# Fitting a minibinder to a helical face of ClpP1

How does a small protein hold on to a surface where oily side chains lie among amides and acids? Covering the nonpolar atoms releases water, but each polar group buried along the way needs a new partner. That is the problem on this mostly helical face of ATP-dependent Clp protease proteolytic subunit 1, from Cutibacterium acnes.

Here is the target: MNAEQAEQAAPGGLAPAGPRNDYYIPQWEERTSYGVRRVDPYTKLFEDRIIFLGTPVTDDIANAVMAQLLCLQSMDADRQISMYINSPGGSFTAMTAIYDTMNYVRPDIQTICLGMAASAAAVLLAAGAKGQRLSLPNSTVLIHQPAMGQATYGQATDIEILDDEIQRIRKLMENMLATATGQSVEQISKDIDRDKYLTAQGAKEYGLIDDILTSL

And here is our starting minibinder, 83 residues long: SKPVTEEEIEERLSELREKLPELAENLELQLLAIRHVAKFAGIDEETKHKYLRKVLNAKNGKELLEAFREFFDYAKEFREENQ

Predicted starting complex, target first:
């Protein structure tokens, strides 16, 4: 269970298997190791093709999201994947791992902001397939320049190396946002110099999302 | 060097599930992803097992991300060179 036949990722149980040397799963029902009839997250993922990003963007989250994207592509390269986003952002390197994987896989990726997409998470929201970047009406999208997470001490050369890296990261983020929005890099650079909070409608007008899902 | 066996995988996952369940779940997913991508892209067995071992040996989320990113970069370049 597995790419070839998602086979059979039935809730509540691991398919006992045939030979174990081609993949686990899904041994994905996570094996009777759960012991109870509850929805196994991995089984739900493959049934619905939905990835949740509801936490800060960390290395662990990037590990999970990258693997999920690649597995979903392997199971069906033609069916849409959905990413639901409610995240304050986080690690830029974790975000770029996700971003690069989103661009690598063949299926279109619909992104949906459920409450907040800030910083790195705003980039991931805007990286969805054009026409399929969505938000609920009352969400907030925040863009701003990258910042160091803590005070830096050291010799002038050490500080210069860190400054060079943060400037590289800023330029990369500017390019990602410019590509996603159609705004010039110069306009993006100006707009992210300080925190820019956008409503769902503002994010649409800015080009970060394509439409607003009305809740009824 | 030698191929990663299912027994090694199960031993490692058993070690991790008690104390590092998130790492265990991510490792399991990434091992599966490597196998599927390698099969679909036609990546040779020796290279596949090289990357399976790299992720299997990761001790935390950072090491796992670094190892998996190496595989991802390889697979991306492999596809570009062989299309």
């Amino acid at each position: 269970m597995n790419a070839e036949q998602a086979e059979q990722a039935a809730p509540g149980g691991l398919a006992p298997a045939g030979p174990r040397n081609d993949y686990y799963i899904p041994q994905w029902e996570e094996r009777t190791s759960y012991g109870v009839r509850r929805v196994d997250p991995y089984t739900k993922l493959f049934e619905d093709r939905i990835i949740f990003l509801g936490t800060p963007v960390t290395d662990d989250i990037a590990n999970a999201v990258m693997a999920q994207l690649l597995c979903l592509q392997s199971m069906d390269a033609d069916r849409q994947i959905s990413m639901y986003i409610n995240s304050p952002g986080g690690s830029f390197t974790a975000m770029t791992a996700i971003y690069d994987t989103m661009n690598y896989v063949r299926p279109d990726i619909q992104t949906i902001c459920l409450g907040m997409a800030a910083s790195a998470a705003a980039v991931l929201l805007a990286a969805g397939a054009k026409g399929q970047r969505l938000s609920l009406p009352n969400s907030t999208v925040l863009i701003h320049q990258p910042a160091m997470g803590q005070a830096t001490y050291g010799q002038a050369t050490d500080i210069e190396i860190l400054d060079d890296e943060i400037q590289r990261i800023r330029k990369l983020m500017e390019n990602m946002l410019a590509t996603a929005t159609g705004q010039s890099v110069e306009q993006i650079s100006k707009d992210i110099d300080r925190d820019k909070y956008l409503t769902a409608q503002g994010a649409k007008e800015y080009g970060l999302i394509d439409d607003i899902l009305t809740s009824l | 060097s030698k191929p990663v066996t299912e027994e090694e995988i199960e031993e490692r996952l058993s070690e991790l599930r008690e104390k590092l369940p998130e790492l265990a779940e991510n490792l399991e997913l990434q091992l599966l992803a490597i196998r599927h991508v390698a099969k679909f892209a036609g990546i040779d067995e020796e290279t596949k097992h090289k990357y399976l071992r790299k992720v299997l040996n990761a001790k935390n989320g950072k090491e796992l991300l670094e190892a998996f990113r190496e595989f991802f970069d390889y697979a991306k370049e492999f596809r570009e060179e062989n299309q």

All structures here are computed, and each mutation's effect is inferred from the predicted interface rather than measured.

The binder presents helices 2 and 4 to the target. Each step mutates the parent sequence, meaning the best design so far, and only an improvement replaces it.

## Helix 2 and the start of helix 4

We begin with Leu32Ala + His36Gln, which is expected to reduce affinity. The binder's Leu32 rests against the target's Cys71, which alanine hardly reaches, while glutamine keeps histidine's contact with the target's Ser74. Lost nonpolar packing is a possible cost, but we cannot separate the two mutations.

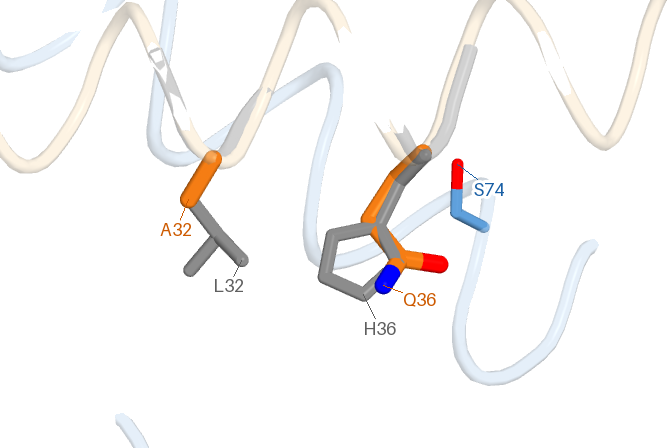
His36Gln and Leu32Ala near target Ser74, with the old binder overlaid on the new pose, old side chains gray, new ones orange and target residues blue. These views use one predicted model apiece and draw its polar contacts as dashes; the text goes by what most predictions agree on, which may be fewer bonds.

Next comes Lys2Glu + Val37Thr. The calculation favors it, and it becomes the parent sequence. Binder position 2 has no stable contact either way, and threonine only grazes the target's Leu70, where valine packs. The binder shifts, however, bringing its Phe40 against the target's Gln73 and Ala77. That new packing may explain the gain.

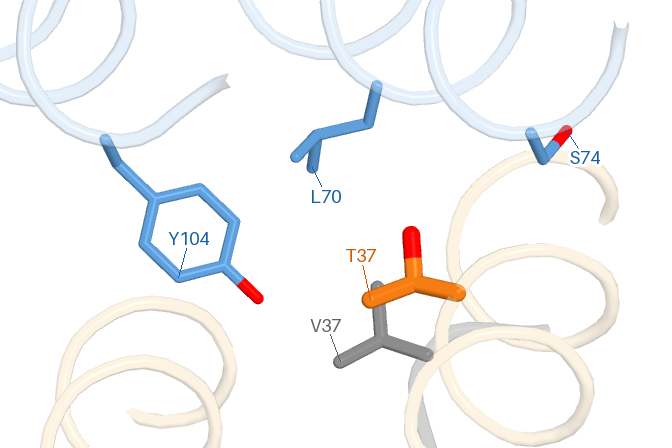
Val37Thr with target Leu70, Ser74 and Tyr104.

Glu22Phe + Lys62Arg is disfavored by the calculation. Phenylalanine removes an acid from beside the target's Asp60 and settles on its Ala15 instead, while arginine forms a salt bridge with its Asp59. Both sound attractive, but the pose moves, and the binder's Leu29 leaves the target's Ala64 and Ala67. Perhaps the rearrangement costs more than the charges earn.

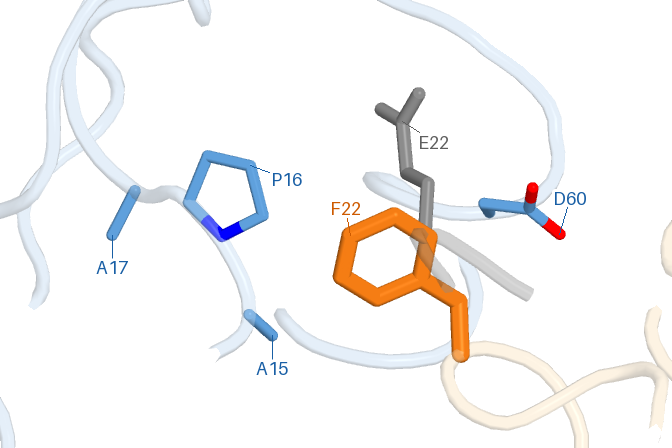
Glu22Phe with target Ala15, Pro16, Ala17 and Asp60.

With Arg17Lys + Gly61Pro + Ala75Val, predicted affinity falls sharply. In the parent sequence, the backbone of Gly61 hydrogen bonds to the target's Asn63, while the other two positions make little or no contact. Now the binder cannot be placed reliably. Proline, which restricts the backbone and lacks an amide hydrogen, is a plausible but unproven cause.

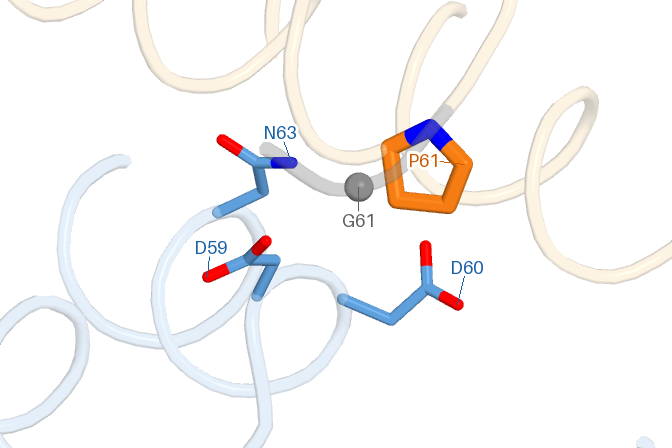
Gly61Pro with target Asp59, Asp60 and Asn63.

## Along the face of helix 2

Glu25Trp + His36Met is expected to reduce affinity greatly. Tryptophan gives an unengaged position contacts with the target's Ala17 and Gly18. Methionine trades the target's Tyr42, histidine's partner in this parent sequence, for its Cys71, Ser74 and Met75. Meanwhile, binder Leu29 loses target Ala67, and binder Gln30 loses its hydrogen bond to the backbone of target Asn63. New contacts apparently need not repay the ones they displace.

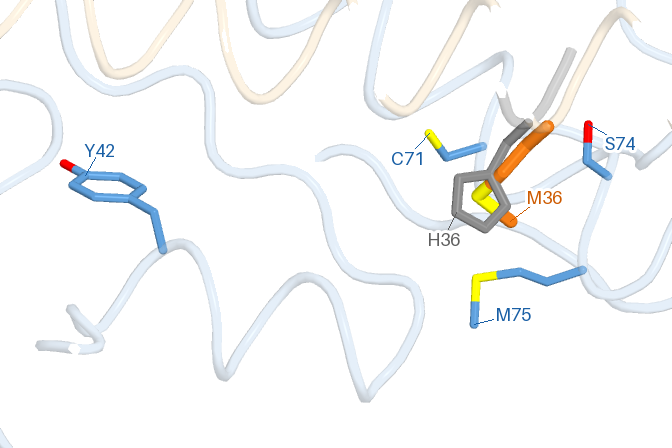
His36Met with target Tyr42, Cys71, Ser74 and Met75.

Now take Glu25Val + Gln30Asn, which the calculation strongly disfavors. Valine finds no lasting partner. Asparagine, one carbon shorter than glutamine, still hydrogen bonds to the target's Asn63, but gives up the packing and the backbone bond there. The binder's Glu22 and Leu29 also lose packing, so we cannot pin the result on one missing bond.

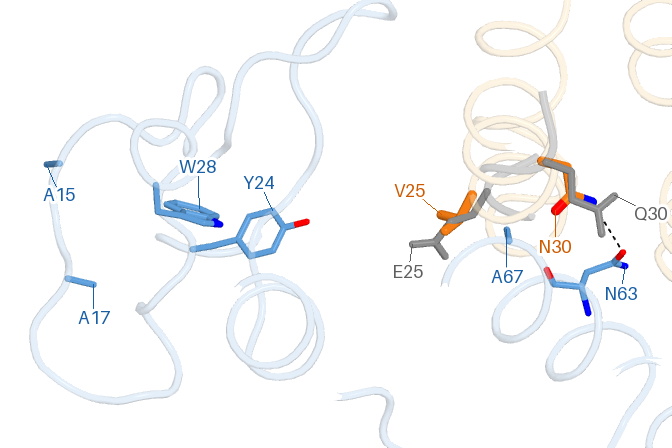
Gln30Asn and Glu25Val with target residues including Ala17, Asn63 and Ala67.

Arg17Leu + Glu25Trp + Gly61Leu brings a large drop in expected affinity. No dependable pose emerges. Of these binder positions, only 61 has a steady contact beforehand, its backbone bond to the target's Asn63. That hints again at a need for glycine, although Glu25Trp has also appeared in another disfavored design.

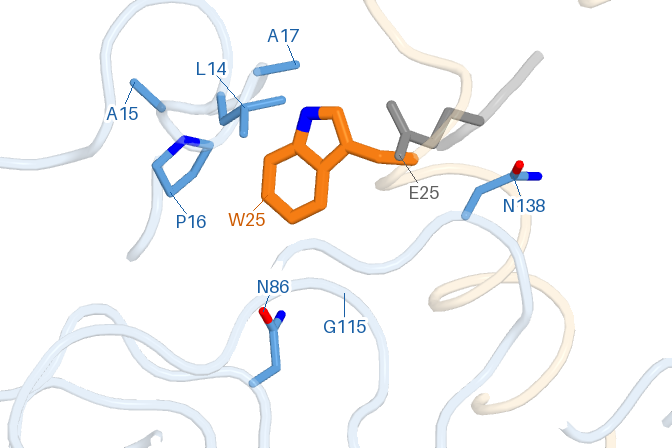
Glu25Trp, with the old binder overlaid on the new pose, near target Leu14 through Ala17, Asn86, Gly115 and Asn138.

Ala33Met + His36Leu + Leu64His is heavily disfavored by the calculation. The original residues lie against the target's Ala67, Tyr42 and Asn63, respectively, and the mutant's placement is too uncertain to interpret. Alanine facing alanine lets helices approach closely, so methionine may simply not fit.

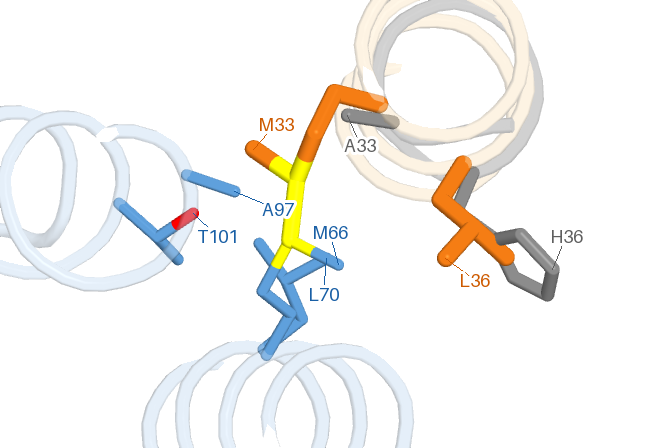
Ala33Met and His36Leu, with the old binder overlaid on the new pose, near target Met66, Leu70, Ala97 and Thr101.

For Leu20Ala + His36Glu, the prediction is reduced affinity. Binder position 20, in a loop, has no regular target partner before or after. Glutamate leaves the target's Tyr42 and hydrogen bonds to its Ser74. Elsewhere, helix 1 picks up the target's Tyr34, while binder Leu29 loses target Ala64 and Ala67, suggesting a less favorable seating.

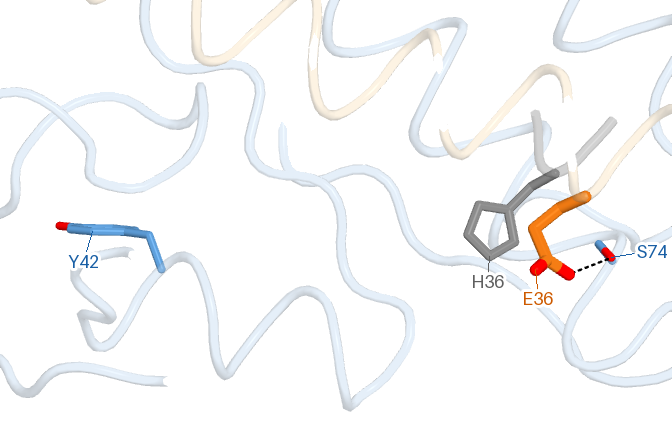
His36Glu with target Tyr42 and Ser74.

Glu22Ile + His36Ala is expected to enhance affinity, and we carry both mutations forward. Isoleucine keeps the packing against the target's Asp60 without setting one negative charge beside another. Alanine gives up the target's Tyr42, and its backbone hydrogen bonds to the target's Ser74. Relief of repulsion is a reasonable explanation, though either mutation could contribute.

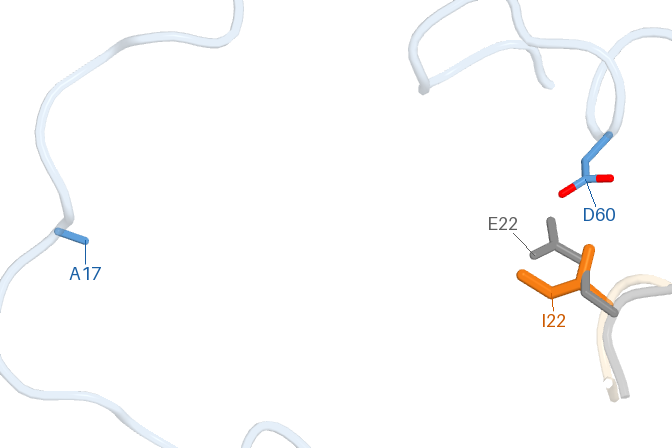
Glu22Ile with target Ala17 and Asp60.

## Polar contacts across the site

Ile22Val + Asn26Glu is predicted to weaken binding severely. In the parent sequence, Ile22 touches the target's Asp60 and Asn26 hydrogen bonds to that residue's backbone. The mutant has no trustworthy pose. Glutamate cannot donate a hydrogen bond as asparagine can, and would return negative charge to this acidic spot, which may be the trouble.

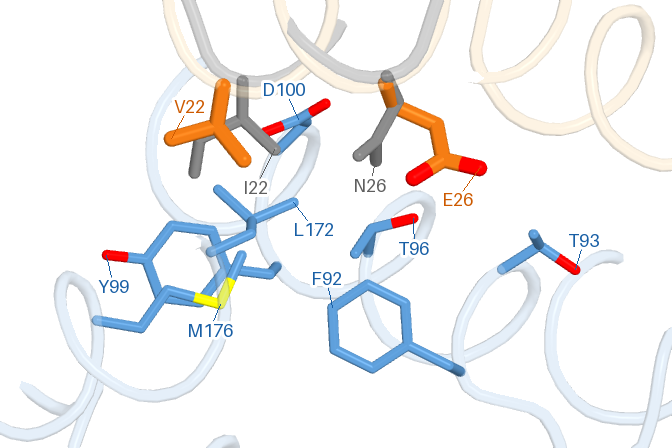
Asn26Glu and Ile22Val, with the old binder overlaid on the new pose, near target residues including Phe92, Thr96, Tyr99 and Asp100.

Then we have Ile22Asp + Phe40Gln + Arg79Glu, which the calculation disfavors. Aspartate leaves the target's Asp60 for a salt bridge with its Arg20. Glutamine only brushes the target's Gln73, Ser74 and Ala77, which the phenyl ring covers. Glutamate still hydrogen bonds to the target's Tyr104, but no longer to its backbone. The new charge pairing seems insufficient to offset these losses.

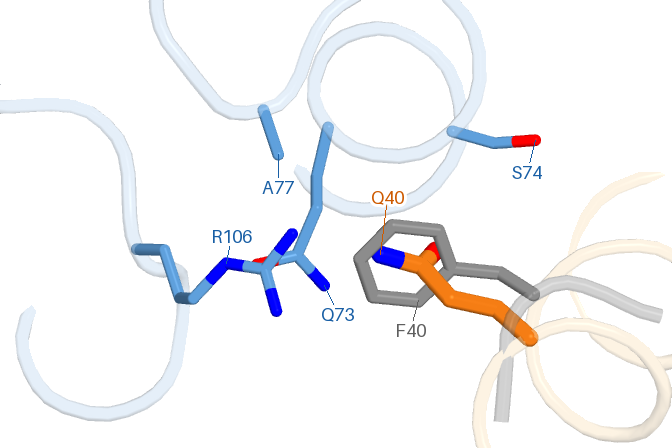
Phe40Gln with target Gln73, Ser74, Ala77 and Arg106.

Glu25Lys + Gln30Val + Ala41Glu is favored by the calculation, giving us a new parent sequence. Lysine has no settled contact, and valine surrenders glutamine's hydrogen bonds to the target's Asn63, so those bonds appear dispensable here. Glutamate gains a hydrogen bond to the target's Tyr104, while binder Ala33 and Phe40 add packing on target Leu70 and Arg106, respectively. Together, these gains may outweigh the loss.

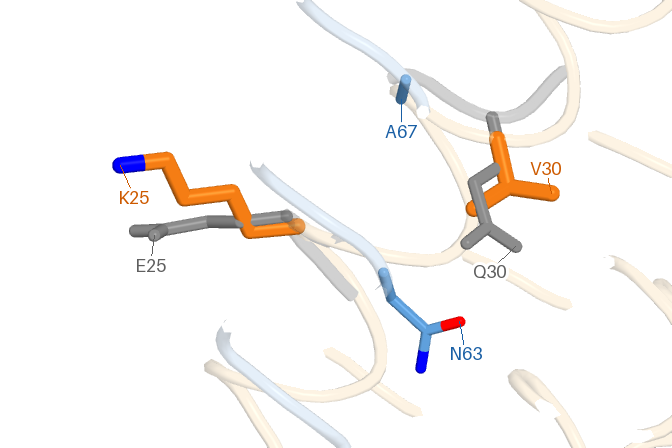
Gln30Val and Glu25Lys with target Asn63 and Ala67.

## Around the target's Leu70 and Tyr104

Ala33Ser + Phe72Ala is expected to reduce affinity substantially. Before the change, binder Ala33 meets target Ala67 and Leu70, and binder Phe72 spans target Met66, Asp100, Thr101 and Tyr104. Afterward, the binder adopts a different pose, near the target's Ile159. Removing a ring and adding a hydroxyl probably undermines the original nonpolar seat.

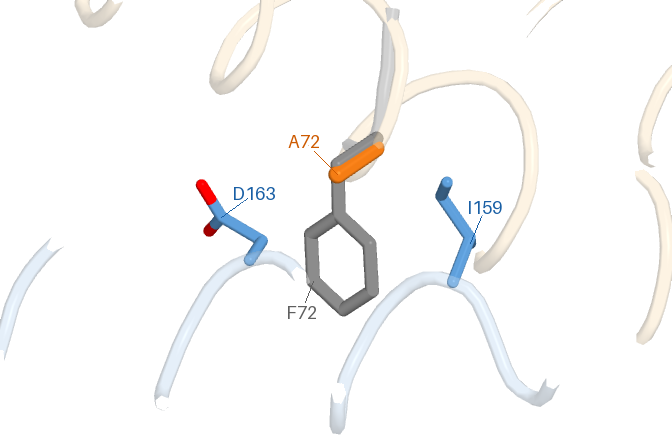
Phe72Ala, with the old binder overlaid on the new pose, near target Ile159 and Asp163.

Ile9Val + Thr37Val + Arg79Gln leaves predicted affinity about the same, so the parent sequence stays. Binder position 9 remains unengaged, and Val37 restores packing on the target's Leu70. Glutamine loses arginine's hydrogen bonds to the target's Gln73 and Tyr104, but also removes a positive charge from beside its Arg106. These effects may cancel.

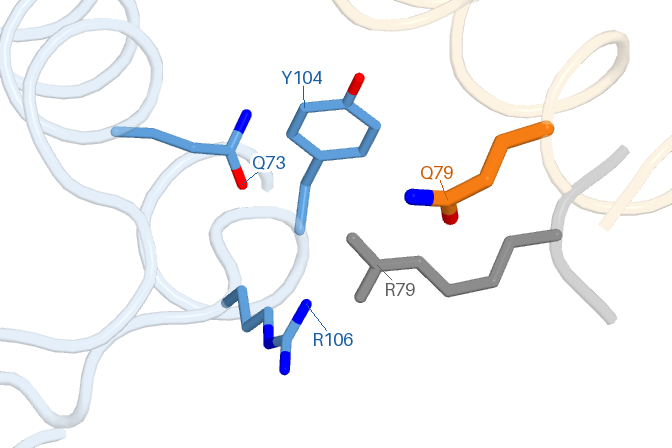
Arg79Gln with target Gln73, Tyr104 and Arg106.

Leu31Ile + Phe72Leu makes little difference to the calculation and is not kept. Binder position 31 has no persistent contact. Leu72 retains the target's Asp100, Thr101 and Tyr104, while the binder's Leu65 picks up the target's Met66. A sizable nonpolar side chain therefore seems sufficient at 72, even without a ring.

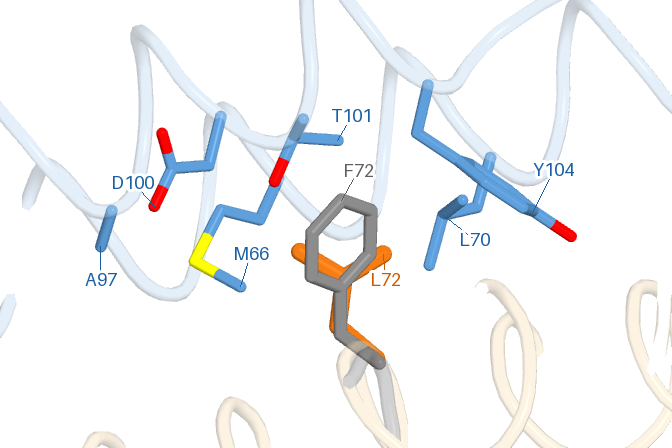
Phe72Leu with target residues including Met66, Asp100, Thr101 and Tyr104.

Leu29Tyr + Thr37Gly + Leu64Ser is strongly disfavored by the calculation. It replaces the leucines resting on the target's Ala64 and Asn63, along with a threonine skimming its Leu70 and Tyr104, and leaves the pose unresolved. Crowding by tyrosine, a helix loosened by glycine and lost packing at serine are all possible.

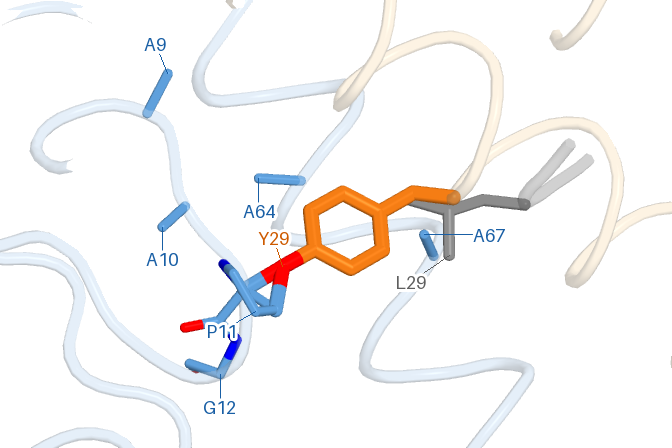
Leu29Tyr with target Ala9 through Gly12, Ala64 and Ala67.

With Leu32Ala + Ala36Met + Thr37Val, expected affinity is essentially unchanged, and we keep the parent sequence. Alanine largely withdraws from the target's Cys71, methionine reaches both that cysteine and the target's Ser74, and valine meets its Leu70. Neighbors may be compensating for one another, and position 36 evidently can accept a longer side chain in this setting.

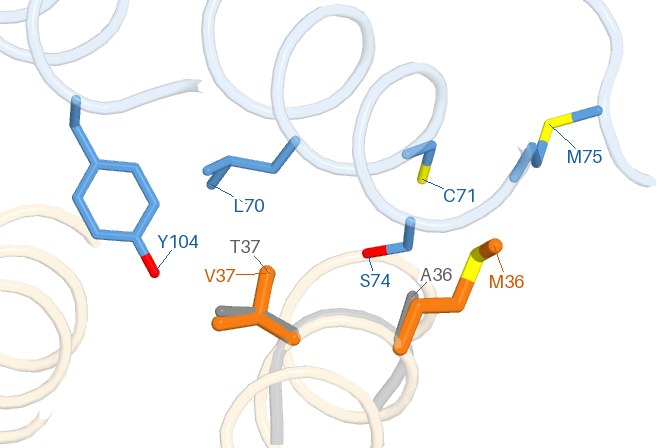
Ala36Met and Thr37Val with target Leu70, Cys71, Ser74, Met75 and Tyr104.

Thr37Trp + Arg79Trp is expected to reduce affinity by a wide margin. Both rings lie against the target's Tyr104, and Trp37 also hydrogen bonds to it. But arginine's hydrogen bonds disappear, binder Ala33 and Phe68 lose some packing, and binder Arg69 loses its salt bridge to target Asp100. The added bulk may pry neighboring contacts apart.

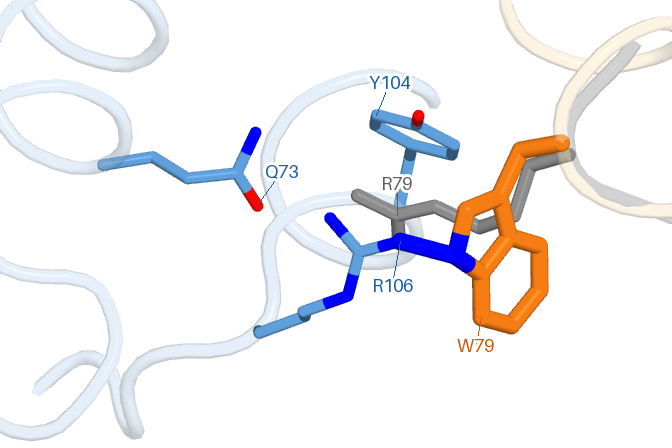
Arg79Trp with target Gln73, Tyr104 and Arg106.

## The whole interface

The best design carries Lys2Glu + Glu22Ile + Glu25Lys + Gln30Val + His36Ala + Val37Thr + Ala41Glu. Its interface is predicted with confidence, and the calculation favors it far above the start.

Its sequence is: SEPVTEEEIEERLSELREKLPILAKNLELVLLAIRATAKFEGIDEETKHKYLRKVLNAKNGKELLEAFREFFDYAKEFREENQ

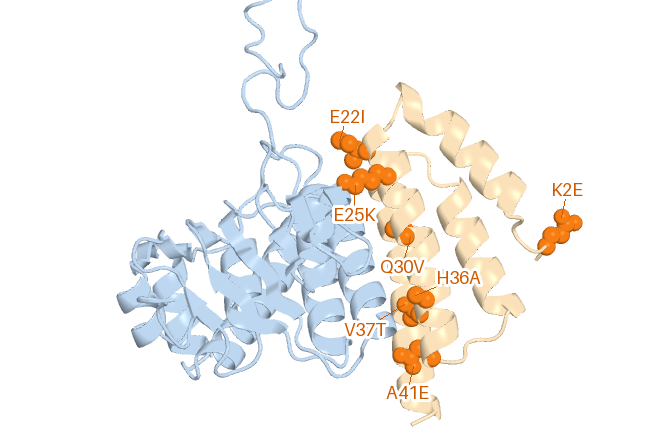
The final complex, with the target pale blue, the binder pale orange and side chains that differ from the start as orange spheres.

So what does this target want? The predictions favor a nonpolar center: binder Leu29, a small Ala33, Leu65 and Phe68 along the target helix that bears Ala64, Ala67 and Leu70. Beside them, phenylalanine or leucine at binder position 72 reaches the target's Tyr104, and binder Phe40 covers target Gln73 and Ala77.

Around that center, the favored design places polar partners. Binder Asn26 bonds to the backbone of target Asp60, and the backbones of binder Gly61 and Leu65 bond to target Asn63, with binder Leu64 packed alongside. Binder Arg69 pairs with target Asp100, while binder Glu41 and the apparently replaceable Arg79 bond to target Tyr104. Binder positions 65, 68 and 69 are never varied, so their roles rest on modelled contacts alone.

Because the mutations come in groups, the cautions are inferences. The predictions favor keeping acids away from the target's Asp60, with isoleucine at binder position 22 and asparagine at 26. They lean against replacing the binder's Gly61, changing its Ala33, trimming its Phe72 to alanine, or putting tryptophans at both 37 and 79. Above all, they favor keeping both helices seated on this face over collecting extra contacts at its edges.